Let's begin on the surface our nanobody covered: one face of a helix, with acidic and hydrophobic side chains next to each other, and the loop just beyond it. That surface belongs to an NrdH-redoxin from Planctomycetota. Every structure and binding effect you'll hear about was predicted by computation, not measured.

Here is the target: MKVVLYSRKGCHLCENAEEMLLFHHPAAVTVDIDTAIELKQLYSLRVPVLVIDEQVALEGNFQEHEIVRCLKTLAK

And here is the starting nanobody: QVQLVETGGGLVQPGGSLRLSCTASGFTLSLYVATWYRQAPGKQRELVAVINKSGSMTNYTDSVRGRFTISRDNTKNMVYLQMNSLKPEDTAVYYCNVAGLDSWGQGTQVTVSS

Here is the predicted structure of the unmutated complex.
């Protein structure tokens, strides 16, 4: 299971999502969208964006229980 | 520059206790979710325990729950693993890490044997 969080520095929702995600799935990878123009184009109005196995699972303002549910549902 | 160093391992009898320490240098540990992993010979590295940034929430793999306690002292830039009621199956190299870090230290060997 590949878990990626697209985020941006200075984004409060992103910082909260990152801590919640990493506590429940420490192997998750965080990606700063400002490192690439294509990521900014795709995600700049949507961050934080949680992607599991290359599919968007959650975006914007999501809560810890939603993260846990996604991790359980997509776990094999 | 960025470094995590594990200490406190050793040889201990079944039922014994050890306290592992993790010292961070080159970064502020309180900004990160912290973890302990272990790896026995011939096995995959496995998550043992996790602690959030403030230390208010912890979780454990089932095989160590009730026996191991992760804690942190953010003023000293340290994370700990108290291991009680040790069993031979706890024998492994133990590694601390921060969530998202792709670099590992040398770890500290824990050997539980009579």
């Amino acid at each position: 299971m590949k878990v990626v969080l697209y985020s941006r520095k200075g984004c409060h929702l992103c910082e909260n999502a990152e801590e919640m995600l990493l506590f429940h799935h420490p192997a998750a990878v965080t990606v700063d969208i400002d490192t690439a123009i294509e990521l900014k184009q795709l995600y700049s109005l949507r961050v934080p964006v949680l992607v599991i196995d290359e599919q968007v699972a959650l975006e914007g303002n999501f809560q810890e229980h939603e993260i846990v549910r996604c991790l359980k549902t997509l776990a094999k | 520059q960025v470094q995590l160093v594990e200490t406190g391992g050793g040889l201990v009898q079944p039922g014994g206790s050890l306290r592992l320490s993790c010292t961070a240098s080159g970064f502020t540990l309180s900004l990160y979710v912290a973890t302990w992993y272990r790896q026995a010979p011939g096995k995959q590295r496995e998550l043992v325990a996790v602690i959030n940034k403030s230390g208010s929430m912890t979780n454990y793999t089932d095989s160590v729950r009730g026996r191991f306690t992760i804690s942190r002292d953010n003023t000293k830039n340290m994370v700990y693993l108290q291991m009680n009621s040790l069993k031979p199956e706890d024998t492994a190299v133990y590694y601390c890490n921060v969530a998202g870090l792709d670099s590992w230290g040398q770890g500290t060997q824990v050997t539980v044997s009579s």

I'll number residues sequentially along each chain, without an antibody scheme. Each trial mutated the best design so far, which I'll call the template.

The first trial changed the binder's Val50 to Trp and Lys53 to Tyr, both in CDR2, and the target was predicted to be held far more weakly. Val50 had rested on the target's Phe23, while Lys53 lay against its Glu19 and made a backbone hydrogen bond to it. The variant found no reliable docking position. Perhaps the rings crowded the helix, but we couldn't blame either individually.

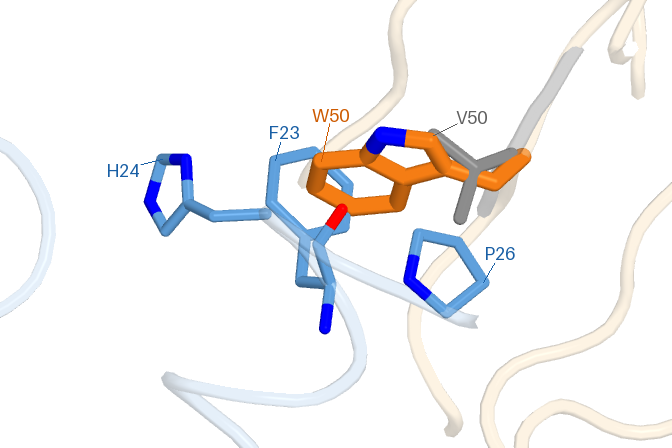
Val50 to Trp, laid onto the template's pose near the target's Phe23, His24 and Pro26, with the old side chain gray, the new one orange and target residues blue. Each close-up shows one of several predicted models, with close polar atoms joined by dashes; the text follows the consensus of the predictions, so the two can differ.

For Met57 to Arg in CDR2, with Asp102 to Asn in CDR3, the model expected binding to rise. Arg57 kept methionine's contact with the target's Phe23 and added a salt bridge to its Glu64. Arginine's long stem can cover a ring while its charged tip reaches further. Position 102 had no steady contact either way, so the bridge was the likelier cause, though untested alone. Both mutations entered the template.

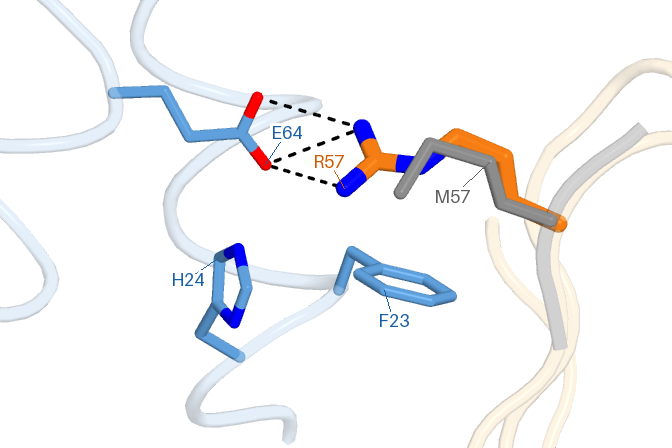
Met57 to Arg, with the target's Phe23, His24 and Glu64.

The variant with Ala99 to Val and Gly100 to Val, modelled with the target, was seemingly a far weaker binder. In CDR3, Ala99 had nestled against the target's Leu22 and Pro26, and Gly100 had grazed Pro26. Now the complex couldn't be placed with confidence. Adjacent branched residues may have crowded that spot or restricted the loop.

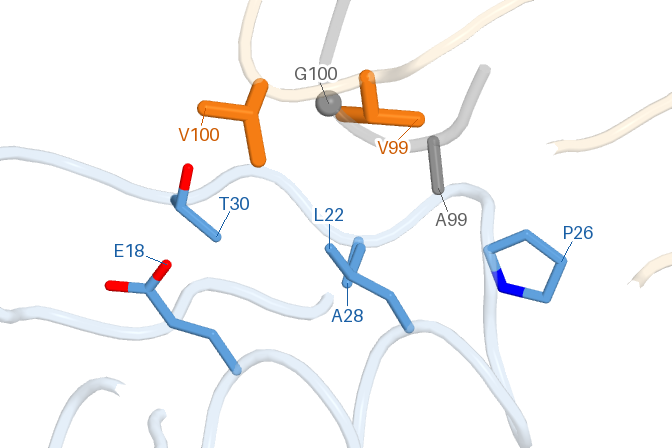
Ala99 to Val and Gly100 to Val, with the target's Glu18, Leu22, Pro26, Ala28 and Thr30.

With Asn52 to Leu in CDR2 and Gly100 to Lys, the predicted hold on the target tightened. Asn52 had touched only the target's Phe23, whereas leucine spread across Glu19, Met20 and Phe23, a sensible place for a hydrocarbon. Lys100 lay along the target's Glu18 and Leu22, forming a salt bridge with Glu18. Meanwhile, the binder's Val33 gained contact with Glu19, and its Ala99 slipped off Pro26. Either mutation could have helped, and both were carried forward.

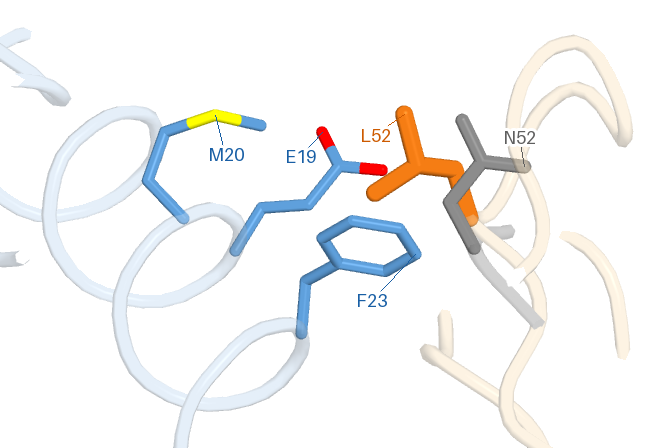
Asn52 to Leu, with the target's Glu19, Met20 and Phe23.

For Ala34 to Met, in CDR1, the model expected stronger binding. Neither side chain touched the target steadily, so the contacts didn't explain it. This position usually points into a nanobody's core, and methionine may have supported the loop from within. Met34 joined the template.

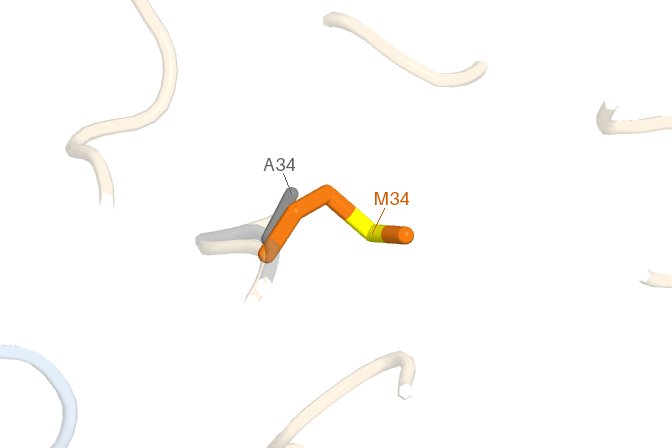
Ala34 to Met, with no target residue close enough to be drawn.

Next door, the Val33 to Arg variant came out of the modelling as a far weaker binder. Val33 had sat against the target's Glu19 and Leu22, and with arginine no convincing complex emerged. You might expect a positive charge to suit a neighbouring glutamate, but the space was probably too tight for so long a side chain.

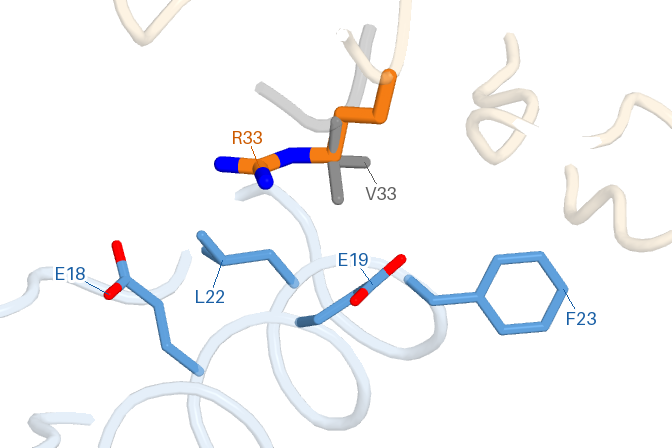
Val33 to Arg, with the target's Glu18, Glu19, Leu22 and Phe23.

Changing Val50 to Phe and Arg57 to Ile greatly loosened the predicted hold. By now the template's Val50 touched the target's Phe23 and Pro26, and Arg57 linked Phe23 with Glu64. The variant had no dependable binding position. Isoleucine could not make the salt bridge, and phenylalanine may have overfilled valine's place.

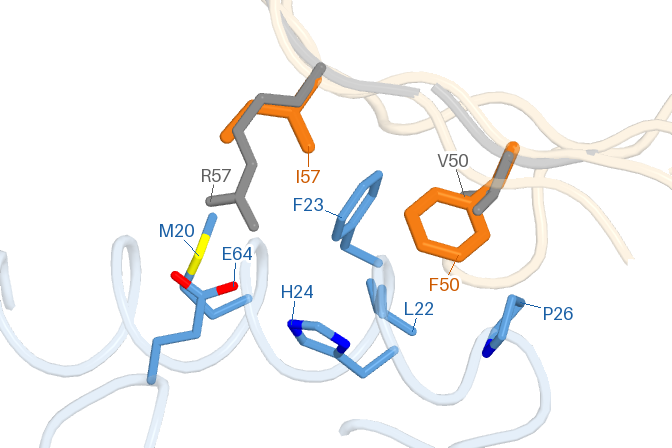
Val50 to Phe and Arg57 to Ile, laid onto the template's pose near the target's Met20, Leu22, Phe23, His24, Pro26 and Glu64.

For Lys53 to Arg with Arg57 to Val, the model expected binding to fall steeply. It could no longer settle on an arrangement, so we couldn't follow the contact from position 53 to the target's Glu19. That swap preserved the charge, while valine at 57 lacked both the charge and the reach for the target's Glu64. Either could have mattered.

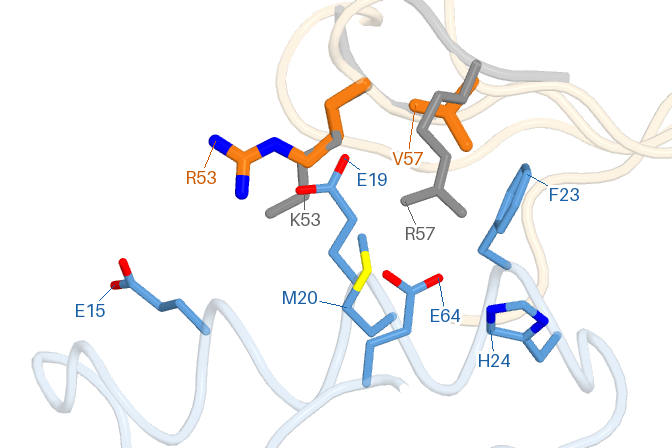
Lys53 to Arg and Arg57 to Val, laid onto the template's pose near the target's Glu15, Glu19, Met20, Phe23, His24 and Glu64.

The variant carrying Val50 to Thr and Leu52 to Phe looked, in the model, a much weaker binder. Both original residues had covered the target's Phe23, and the new pair left the docking uncertain. Threonine is about valine's size but brings a hydroxyl to a greasy patch, and a rigid ring may not have fitted where leucine had.

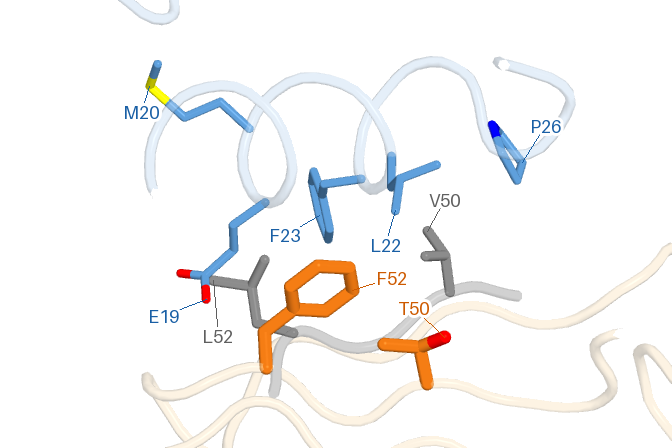
Val50 to Thr and Leu52 to Phe, with the target's Glu19, Met20, Leu22, Phe23 and Pro26.

With Val33 to Ile, the target was predicted to be held more weakly. Ile33 kept the contacts with the target's Glu19 and Leu22 and reached Phe23 too, but the binder's Val50 lost touch with Pro26. So a new contact needn't be a gain. As with arginine here, extra bulk seemed to disturb a close fit.

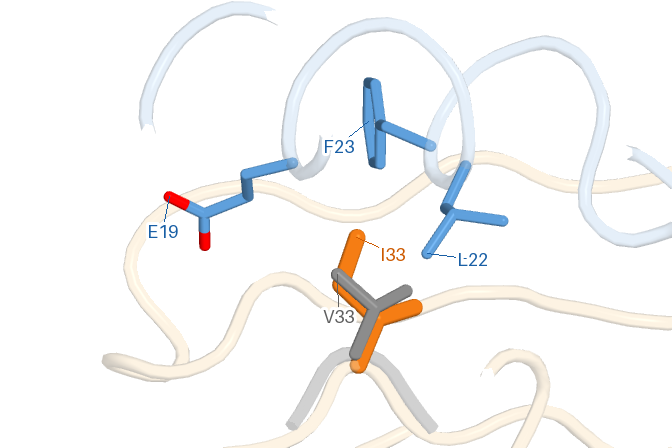
Val33 to Ile, with the target's Glu19, Leu22 and Phe23.

For Lys53 to Arg with Ser54 to Pro, the model expected a large drop in binding. Lys53 had hydrogen-bonded to the target's Glu19, which Ser54 only brushed, and the variant gave no trustworthy complex. Proline may have bent CDR2 away from that backbone bond, though arginine could also have been responsible.

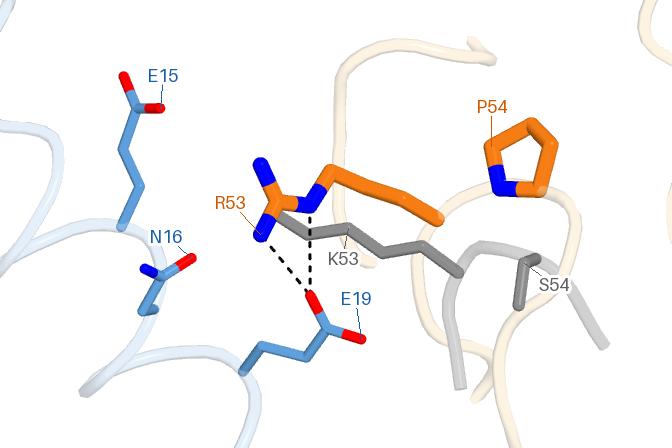
Lys53 to Arg and Ser54 to Pro, with the target's Glu15, Asn16 and Glu19.

Modelled on the target, the Ala99 to Ser and Lys100 to Ser variant appeared to bind far more weakly. Ala99, back against the target's Leu22 and Pro26 in the template, gave way to a serine that hydrogen-bonded to Pro26's backbone. Ser100 only skimmed the target's Glu18 and Leu22, and the salt bridge was gone. The new hydrogen bond apparently couldn't repay the lost packing and charge pairing.

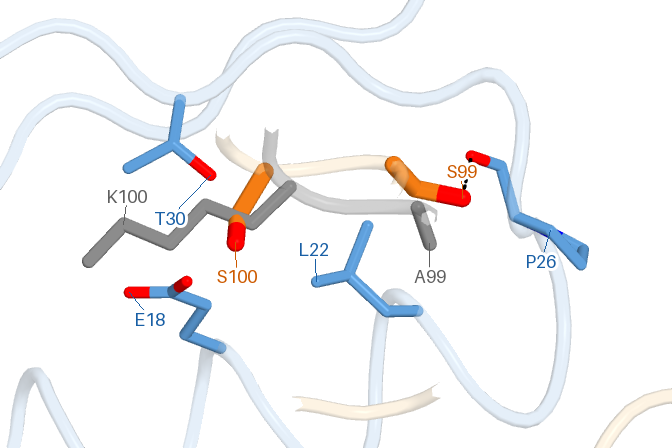
Ala99 to Ser and Lys100 to Ser, with the target's Glu18, Leu22, Pro26 and Thr30.

With Leu52 to Ile and Ser54 to Ala, the predicted hold was about equally tight. Ile52 stayed on the target's Phe23 but gave up Glu19 and Met20, and Ala54 brushed Glu19 just as serine had. Leucine's wider reach may have been dispensable, or alanine may have compensated. The template stayed as it was.

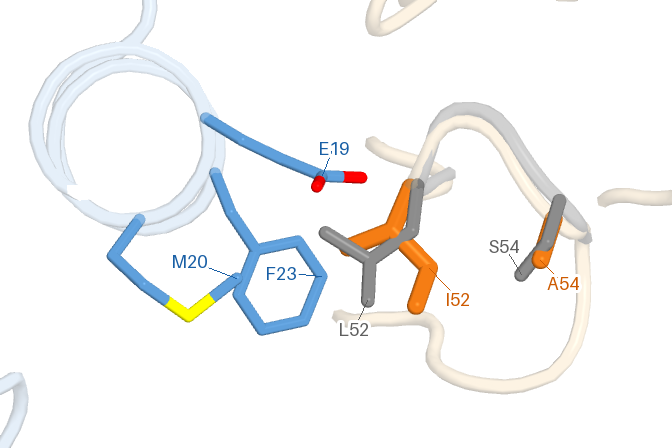
Leu52 to Ile and Ser54 to Ala, with the target's Glu19, Met20 and Phe23.

For Arg57 to Tyr, the model expected binding to fall sharply. Tyrosine might have stacked on the target's Phe23, but it couldn't form arginine's salt bridge to Glu64, and no credible docking remained. Since uncharged methionine had been tolerated here, shape probably mattered too: the position seemed to prefer a long, flexible chain to a ring or an early branch.

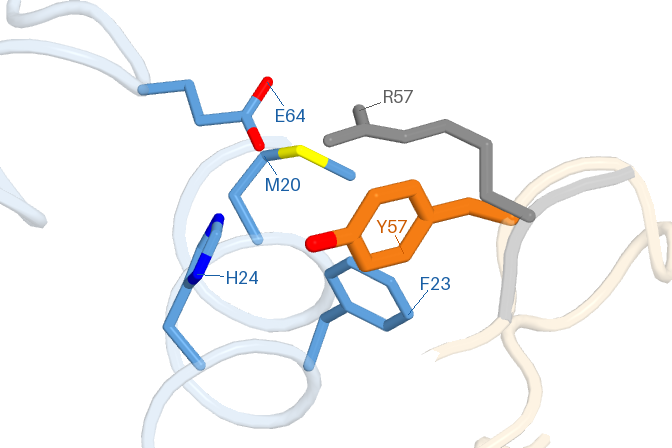
Arg57 to Tyr, laid onto the template's pose near the target's Met20, Phe23, His24 and Glu64.

The variant with Val50 to Met and Ala99 to Trp was, by prediction, a much weaker binder. The original small side chains had flanked the target's Pro26, with Val50 also on Phe23 and Ala99 on Leu22. With both enlarged, the model couldn't seat the nanobody reliably, plausibly for lack of room.

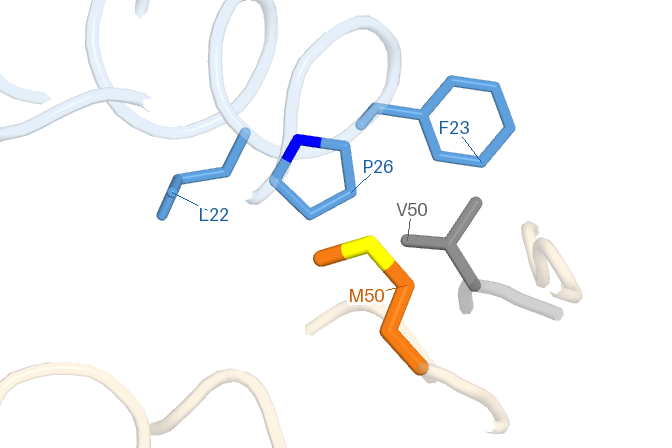
Val50 to Met, with the target's Leu22, Phe23 and Pro26.

With Ser54 to Val, the predicted hold became far weaker, and the nanobody's position uncertain. Ser54 had only a glancing contact with the target's Glu19, so lost packing hardly explained it. Alanine had been tolerated and the proline variant had fared badly, which suggested that this turn of CDR2 needed a small residue leaving its backbone free.

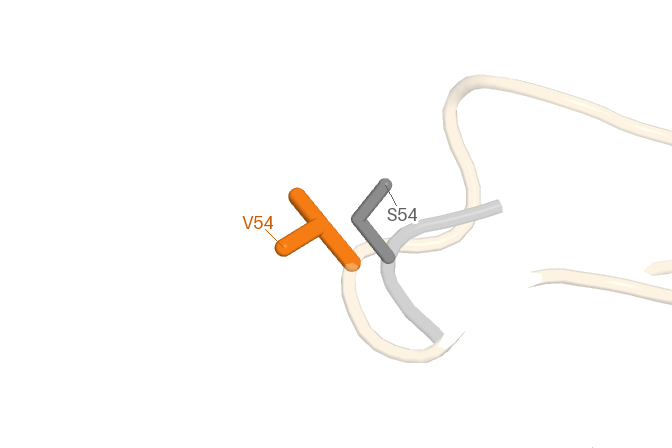
Ser54 to Val, with no target residue close enough to be drawn.

So the best design was the template reached in the fifth trial, carrying Ala34 to Met, Asn52 to Leu, Met57 to Arg, Gly100 to Lys and Asp102 to Asn. It was predicted to bind far better than the start, with a confidently modelled interface.

Here is its sequence: QVQLVETGGGLVQPGGSLRLSCTASGFTLSLYVMTWYRQAPGKQRELVAVILKSGSRTNYTDSVRGRFTISRDNTKNMVYLQMNSLKPEDTAVYYCNVAKLNSWGQGTQVTVSS

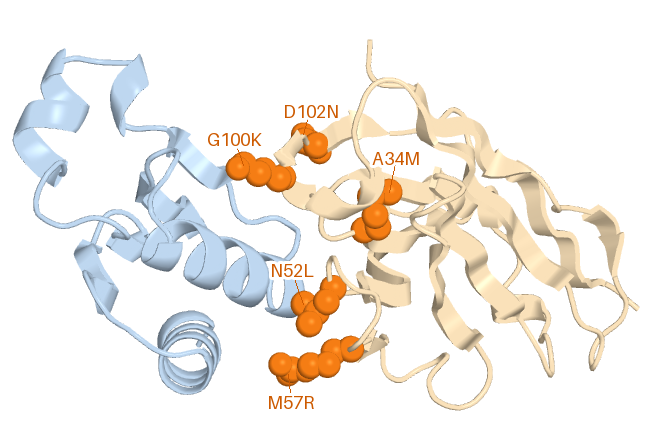
The whole final complex, with the target pale blue, the binder pale orange and the side chains that differ from the start as orange spheres.

What did this target want? The predictions favored compact hydrophobic side chains over its Leu22, Phe23 and Pro26: valine at binder positions 33 and 50, alanine at 99, and leucine or perhaps isoleucine at 52. The binder's Thr35, Leu47 and Asn59 completed that patch, though they were never varied. Around it, the predictions favored long, positive side chains, with Arg57 reaching the target's Glu64, Lys100 pairing with its Glu18, and Lys53 lying against its Glu19. Away from the contact, they preferred methionine at binder position 34.

They argued against extra bulk at binder position 33, tyrosine at 57 and valine at 54. Variants altering 50, 53 or 99 all fared badly too, although each carried a second mutation, so treat those warnings as less certain. The picture they favored was a snug hydrophobic centre with flexible positive charges at its rim.